Designing a minibinder against an NlpC/P60 protein from Thalassospira

The starting design is a helical minibinder of 83 residues: DFEREARRIERESRTMEELYDALTRLLARYPMTPRLYAEMMKVKERVNRRAERRGRLPKTAKSKAARRRLYQLHAAPYLRAVR

Its target is an NlpC/P60 domain-containing protein from Thalassospira, or possibly one domain of it: MTDTLHWAAEYIGLPYHPEGEGPDSFHCWALVRYVSEKQFSRPLPEIDVPKNALGQMQAIRDELAGSRWQKLQAPCEGACVVLRQGRRPGHIGMWVETATGGGVLHCIERLGVVFQPIDQLSVHGYRISGIYQFKG

Predicted structure:
């Protein structure tokens, strides 16, 4: 047993802010970009993200559909995960591997940065709609 | 039972700081199960929506100690299993 914290501990509990770019607050894409660079040394592109949720997710989906990204059949550590929640615009987060099948680290309006194990996503109505890895 | 206690805390707390502190202490009394985690997230969203509508949602991050406590209550059981 070690006293070493999981790298996600640094982020959990930080607030959501629509203009948050880290380190003290984030919007959903900003969290993914920040963690990818800081924990995995993998910079991701900035996306001109509107301040409204629908426009934000549309811009993210357009980027992920482009040639710089590969859609994966299965998640891997650090991959971008697109989530749907009914008719809402959706969310994006990062896959974190765990011994029990993994989960999503994401920054949610009004909740801030949280980790959700995969078996709890559907309890809140989240469904994974795509998993993506940046190619460059 | 968690939900009943959480609603009592929501009714009785006078400030957002009192509310968050009391909910944090309540969470520490329960083992973190998938069911409790789901209930906790619903309570937090409800509380924060109320604060937002009243212009009282904090703009700044909670203290490092408070965030560490959230990590240990909500995520560490799942994240440490990878280690």
């Amino acid at each position: 047993m070690t006293d070493t914290l999981h790298w996600a501990a640094e982020y959990i509990g930080l607030p959501y802010h629509p203009e948050g770019e880290g380190p003290d607050s984030f919007h959903c894409w900003a969290l993914v970009r920040y963690v990818s660079e800081k924990q995995f040394s993998r910079p991701l592109p900035e996306i001109d993200v509107p301040k409204n949720a629908l426009g934000q997710m549309q811009a993210i989906r357009d980027e992920l559909a482009g040639s710089r990204w590969q859609k994966l059949q299965a998640p891997c550590e650090g991959a971008c995960v697109v989530l749907r929640q009914g008719r809402r615009p959706g969310h994006i987060g990062m896959w974190v591997e765990t011994a029990t099948g993994g989960g999503v680290l994401h920054c949610i309006e009004r909740l801030g940065v949280v980790f959700q194990p995969i078996d709890q996503l559907s309890v809140h109505g989240y469904r994974i709609s795509g998993i993506y890895q940046f190619k460059g | 039972d968690f939900e009943r206690e959480a609603r009592r805390i929501e009714r009785e707390s006078r400030t957002m700081e009192e509310l968050y502190d009391a909910l944090t202490r309540l969470l520490a009394r329960y083992p973190m199960t998938p069911r409790l985690y789901a209930e906790m997230m619903k309570v937090k969203e409800r509380v924060n929506r109320r604060a937002e509508r009243r212009g009282r949602l904090p703009k700044t991050a909670k203290s490092k100690a408070a965030r560490r406590r959230l990590y240990q209550l909500h995520a560490a059981p799942y994240l440490r299993a990878v280690r």

All structures here are predicted, and every effect on binding is computed from them rather than measured.

The binder's third helix lies along the target from Arg110 to His124, a stretch that includes a strand bearing Leu111, Val114 and Phe115. Its fourth helix and tail cover the target's N-terminal region and reach Phe115 and Thr98. Each step mutates the working design, the best binder so far.

Problem. Binder Glu52, in helix 3, forms a salt bridge with target Arg110 but also lies near the like-charged Glu109. What does E52V do?

Solution. It brings a predicted loss, and the binder cannot be placed reliably. The salt bridge may be worth more than relief from repulsion.

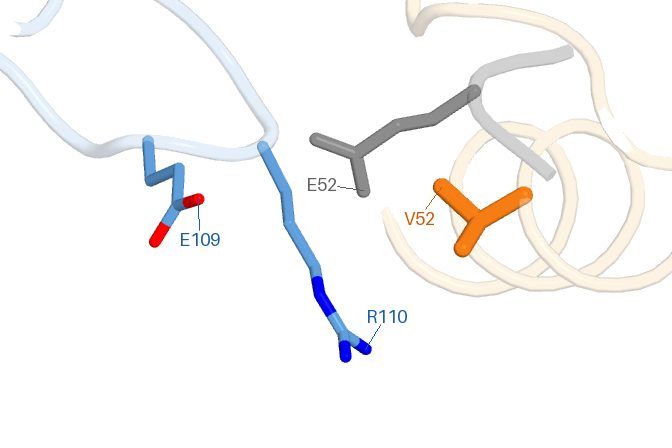
E52V beside target Glu109 and Arg110, with the old side chain gray, the new one orange and target residues blue. Dashes in these pictures mark polar contacts in a single prediction; the text counts only contacts that most of the models share.

Problem. Binder Tyr37 hydrogen-bonds to the backbone of target Phe115, and Arg67 rests on target Gly13 and Leu14, while Ala75 and Arg80 only graze the surface. How do Y37F, R67T, A75I and R80Y fare together?

Solution. They underperform in silico, leaving the complex uncertain. Removing the tyrosine hydroxyl is one possible cause among several.

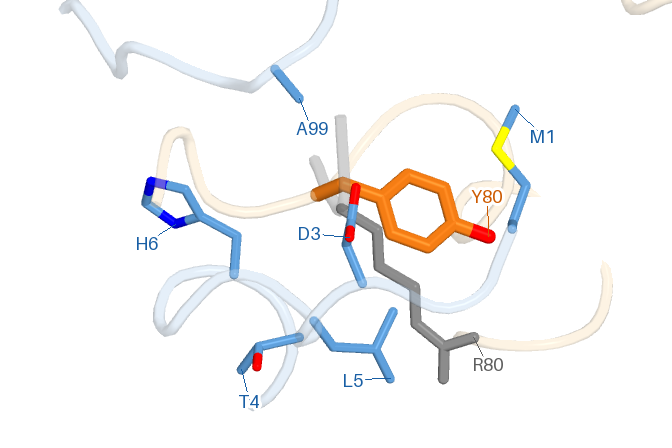
R80Y near target Asp3, Leu5 and Ala99.

Problem. Binder Tyr71 lies against target Leu5, His6, Ala9 and Ile12. Ala38, Arg67 and Tyr78 meet target Val123, Leu14 and Phe115, respectively. What follows from A38Q, R67P, Y71K and Y78H?

Solution. A large predicted loss follows, with no dependable placement. Proline may disrupt helix 4 just as two tyrosine contacts are altered.

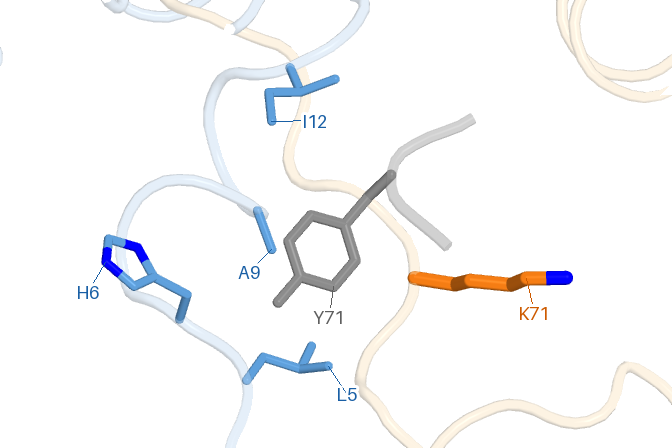
Y71K laid onto the working design's pose, near target Leu5, His6, Ala9 and Ile12.

Problem. Binder Glu12 and Leu19 have no steady target contact, Thr60 brushes target Pro15, and Val82 touches target Thr98. What about E12R, L19A, T60S and V82R?

Solution. The calculation disfavors the set and yields no trustworthy complex. Shrinking Leu19 could weaken the binder's fold, but the contacts identify no cause.

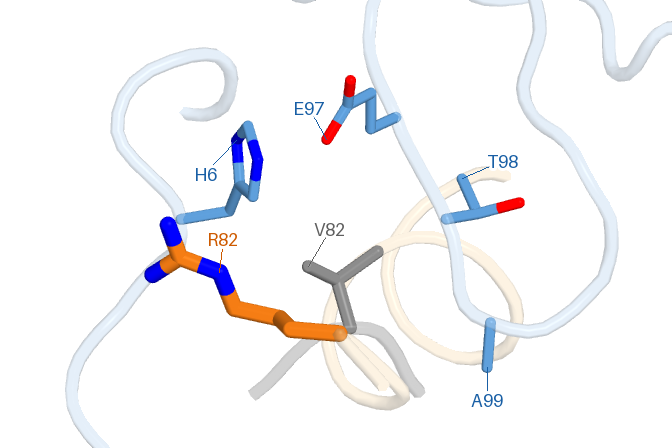
V82R near target His6, Glu97, Thr98 and Ala99.

Problem. In the binder's tail, Leu79 sits against target His6 and Phe115. How does L79Y compare?

Solution. It underperforms in silico, and its position on the target is unclear. The site may not accommodate a larger, more polar side chain.

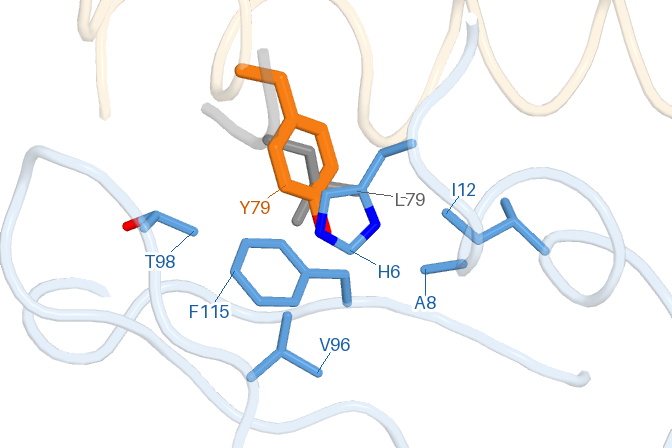
L79Y among target His6, Ile12 and Phe115.

Problem. E52Q keeps the shape of binder Glu52 while removing the charge that pairs with target Arg110. What happens?

Solution. This is a predicted loss, without a reliable complex. Since valine also falls short, the negative charge probably matters.

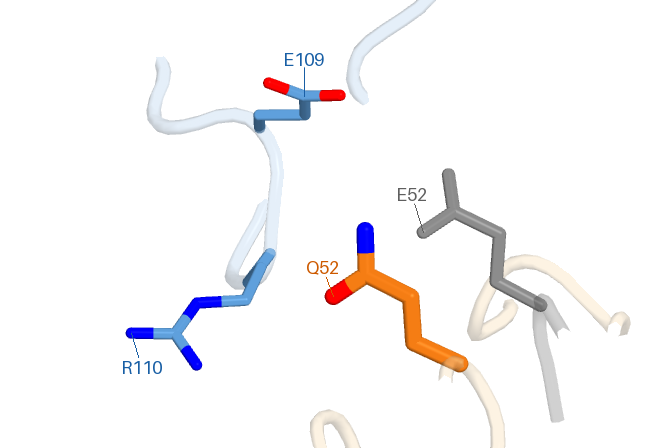
E52Q beside target Glu109 and Arg110.

Problem. Binder Asn48, in helix 3, touches target Arg110 and hydrogen-bonds to its backbone. What does N48W do?

Solution. Tryptophan is disfavored by the calculation, which finds no convincing arrangement. Its ring may be too bulky here.

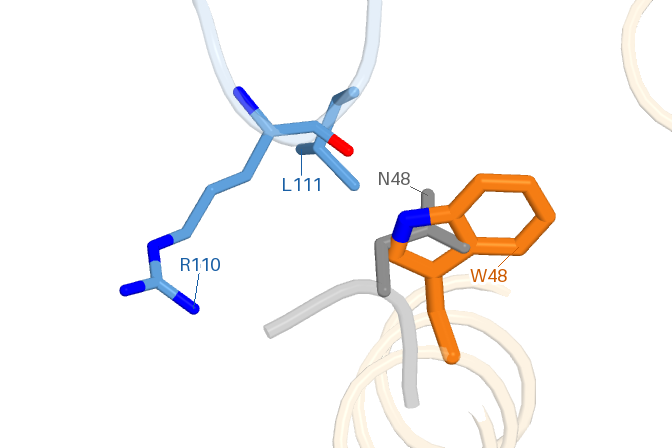
N48W beside target Arg110 and Leu111.

Problem. Binder Met41, also in helix 3, lies against target Val114, Gln116 and His124. How does M41F fare?

Solution. The prediction hardly moves, so methionine stays. Phenylalanine meets the same partners, suggesting that either hydrophobic side chain serves, although binder Arg49 stops leaning on target Arg110.

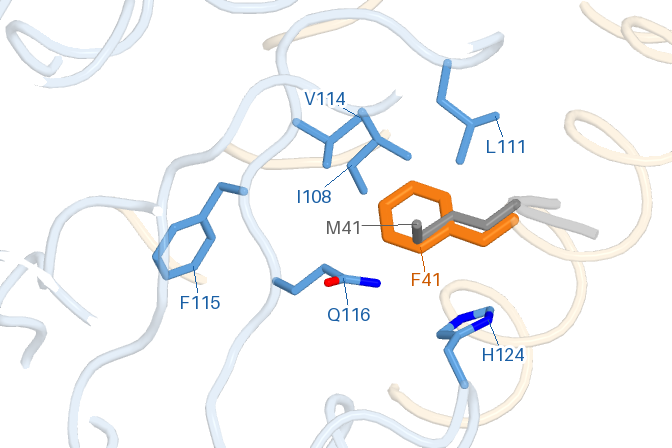
M41F near target Val114, Gln116 and His124.

Problem. Binder Tyr37 bonds to target Phe115, Asn48 and Glu52 engage target Arg110, and Ala81 grazes target Ala99. What comes of Y37P, N48G, E52I and A81P?

Solution. The result is a predicted loss with no settled pose. Several polar contacts become impossible, and proline and glycine may both destabilize helix 3.

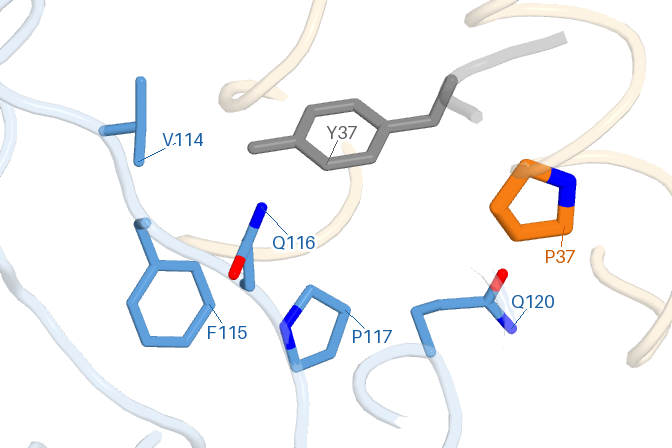
Y37P near target Phe115, Pro117 and Gln120.

Problem. Binder Glu45, in helix 3, rests on target Leu111. What is the effect of E45M?

Solution. The two designs are about level in silico, and glutamate stays. Methionine touches target Leu111 and Arg110, so this contact seems not to require a charge.

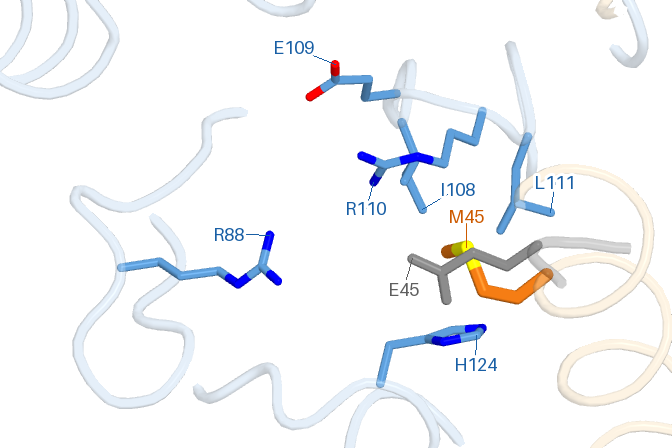
E45M near target Arg110, Leu111 and His124.

Problem. The working design is still the starting sequence, with Asn48 bonded to the backbone of target Arg110. What happens when N48D turns that amide into a carboxylate?

Solution. A large predicted gain results, and N48D joins the working design. Asp48 itself only brushes Arg110, but the binder shifts. Binder Lys44 reaches target Leu111, while Arg67 and Arg68 hydrogen-bond to the target backbone at Gly13 and Glu10. Some packing is lost, including binder Ala38 on target Val123. Aspartate's side chain cannot donate a hydrogen bond as asparagine's can, so it may free the binder to settle differently while suiting the nearby positive charge.

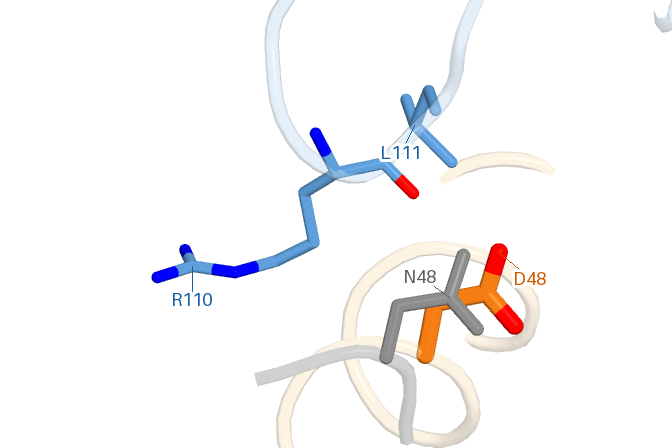
N48D beside target Arg110 and Leu111.

Problem. In the shifted pose, the backbone of binder Pro34 bonds to target Gln120. Binder Gln72, Ala75 and Leu79 all touch target Ile12, with Leu79 also meeting Ala8, Ala9 and Phe115. How do P34N, Q72M, A75G and L79E fare?

Solution. They are strongly disfavored by the calculation, and no reliable complex emerges. A charge in leucine's hydrophobic site is a plausible cause, though this step does not isolate it.

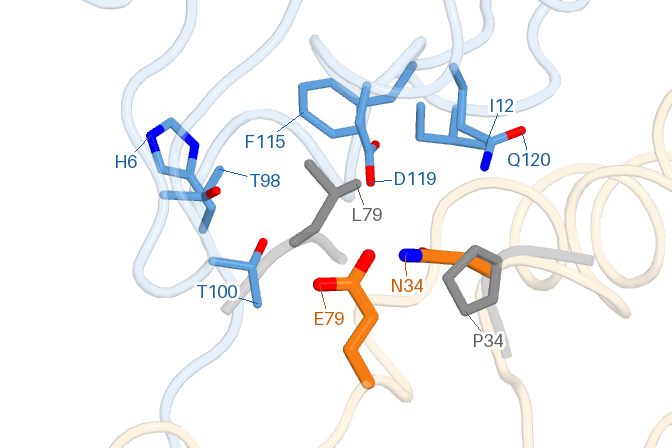
L79E and P34N laid onto the working design's pose, near target His6, Ile12, Phe115 and Gln120.

Problem. Arg80, in the binder's tail, shares a backbone-to-backbone hydrogen bond with target Ala99. What does R80Q change?

Solution. Predicted binding is much the same, and arginine is retained. The bond persists, as expected for one that uses no side chain, and binder Leu79 adds packing against target His6.

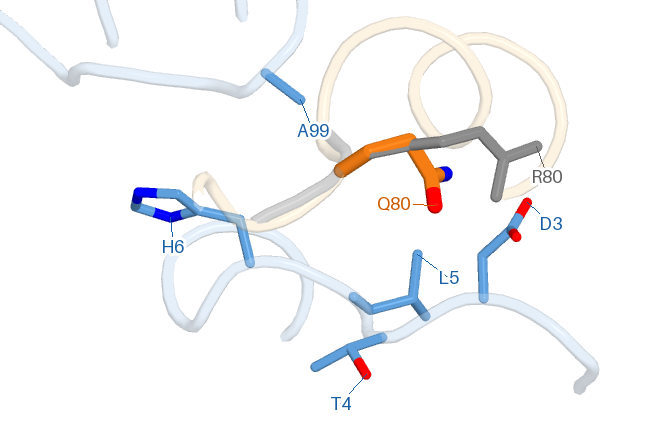
R80Q near target Asp3, His6 and Ala99.

Problem. Binder Arg49, in helix 3, lies against target Arg110. How does R49K compare?

Solution. The calculation finds little difference, so Arg49 remains. Lysine keeps both the contact and the charge, which probably explains the tie.

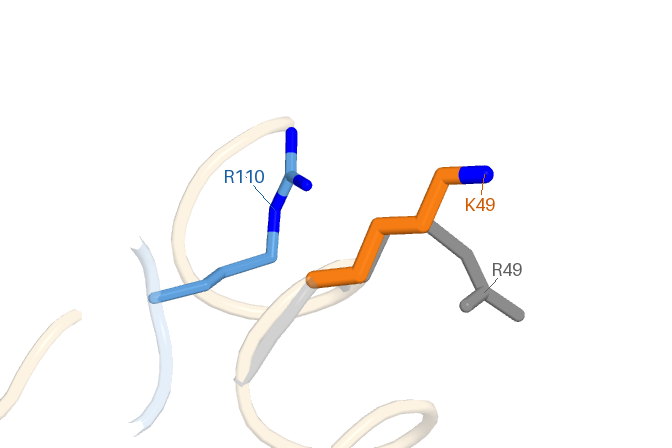
R49K beside target Arg110.

Problem. Binder Tyr71, in helix 4, now covers target Gly13, Leu111 and Val114. What does Y71E do?

Solution. It causes a large predicted loss. Glutamate keeps only the Gly13 contact, and binder Arg67 and Gln72 lose their bonds to target Gly13 and Ala9, although Arg67 finds other partners. The hydrophobic patch likely needs the broad cover of a ring.

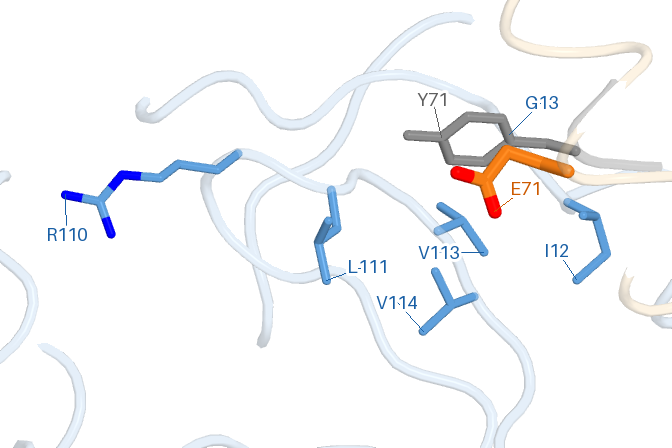
Y71E near target Gly13, Leu111 and Val114.

Problem. Binder Lys44 touches target Leu111 and Asp48 skims target Arg110, while Ala28 and Leu57 make no lasting contact. What follows from A28R, K44R, D48N and L57P?

Solution. The variant underperforms badly in silico. Arg44 still meets Leu111 and Asn48 regains its bond to Arg110, but the pose shifts and binder Tyr37 loses target Phe115, Pro117 and Gln120. This fits the idea that position 48 steers the pose, though the other mutations may contribute.

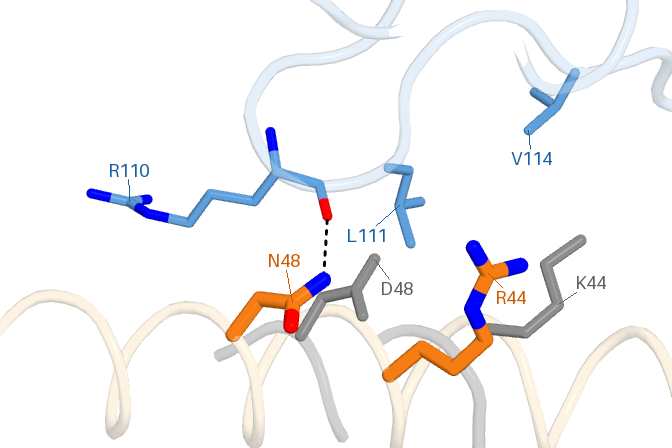
K44R and D48N near target Arg110, Leu111 and Val114.

Problem. Binder Glu45 touches target Leu111, Glu52 pairs with target Arg110, Gln72 bonds to the target backbone at Ala9 and Ile12, and Val82 meets target Glu97 and Thr98. What about E45K, E52I, Q72D and V82F?

Solution. The predicted loss is large, and the placement is uncertain. Giving up the salt bridge and glutamine's hydrogen-bond donor could each play a part.

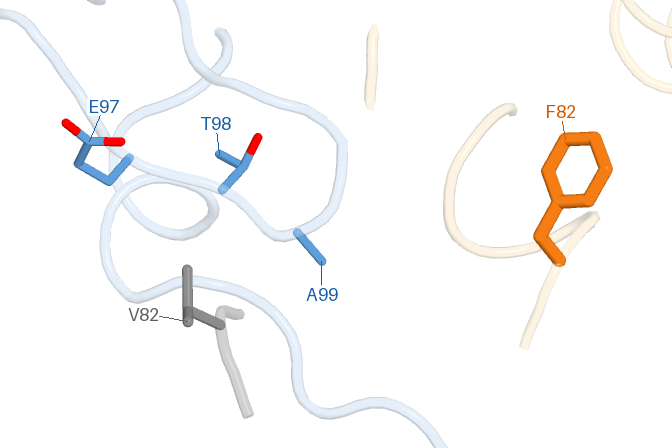
V82F laid onto the working design's pose, near target Glu97, Thr98 and Ala99.

Problem. Binder Ala75 touches target Ile12, and Val82 rests on target Glu97 and Thr98. Lys59 and Leu73 have no steady target partner. How do K59R, L73V, A75E and V82R fare?

Solution. The set is favored by the calculation, and all four enter the working design. Glu75 touches target Ile12 and Val114 and hydrogen-bonds to the Phe115 backbone. Arg82 keeps valine's contacts and adds a salt bridge to target Glu97. Either could explain the gain, but neither is tested alone, and V82R also appears in an earlier, disfavored set.

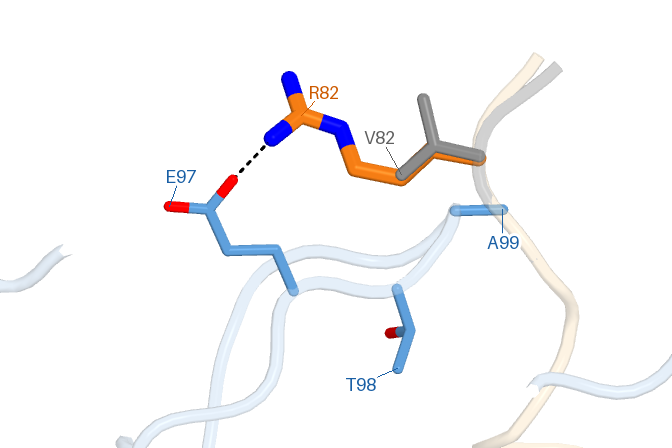
V82R beside target Glu97, Thr98 and Ala99.

Problem. Binder Tyr37 bonds to the backbone of target Phe115, and Tyr78 touches that residue while bonding to target Thr98. Arg49 and Ala81 meet target Arg110 and Thr4, respectively. What comes of Y37M, R49Q, Y78F and A81S?

Solution. Together they give a large predicted loss. All four positions keep their packing, and binder Glu75 and Leu79 add some, but the hydrogen bonds at 37 and 78 vanish. Those bonds may be important, although the mutations cannot be judged separately.

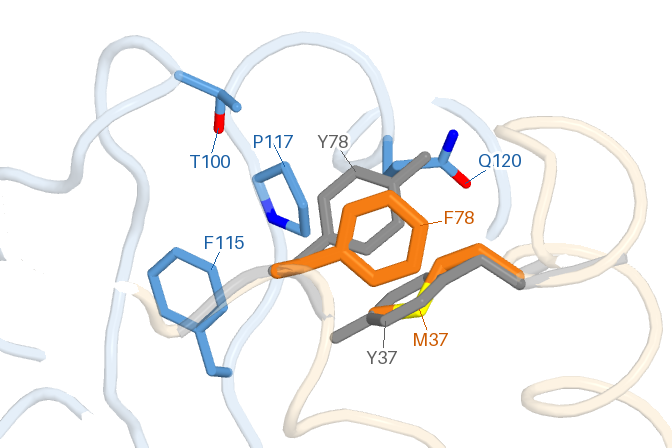
Y78F and Y37M near target Phe115, Pro117 and Gln120.

The best design overall carries N48D, K59R, L73V, A75E and V82R, and far outperforms the start in silico, with a confidently predicted interface: DFEREARRIERESRTMEELYDALTRLLARYPMTPRLYAEMMKVKERVDRRAERRGRLPRTAKSKAARRRLYQVHEAPYLRARR

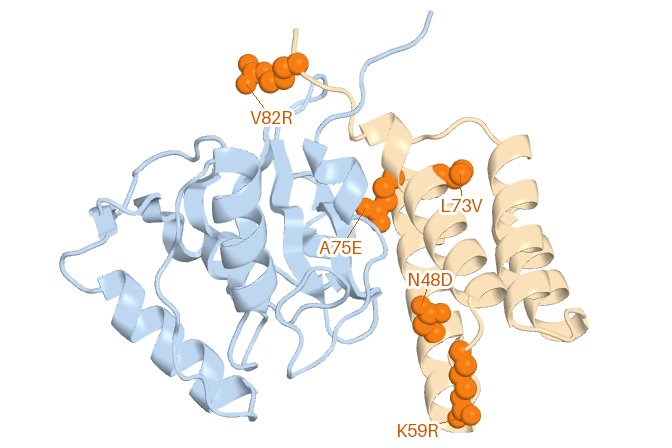
The final complex, with the target pale blue, the binder pale orange and side chains that differ from the start as orange spheres.

The predictions favor a binder that covers the target's hydrophobic Ile12, Leu111, Val114 and Phe115. Tyrosine at binder position 71, leucine at 79 and a hydrophobic residue at 41 suit this surface. Around it, the favored design hydrogen-bonds to the target's backbone through Tyr37, Arg67, Arg68, Gln72, Glu75 and the main chain of its tail, and keeps Tyr78 against target Phe115 and Pro117.

Near target Arg110, the calculations prefer aspartate at binder position 48, the clearest single improvement, and glutamate at 52. Glu75 and an Arg82 facing target Glu97 have support only as part of a group. Positions 45, 49 and 80 tolerate the single substitutions tried. The predictions argue against a charge at 71, bulky rings at 48 or 79 and a neutral residue at 52, and, less directly, against replacing Tyr37 or putting proline or glycine within the contacting helices.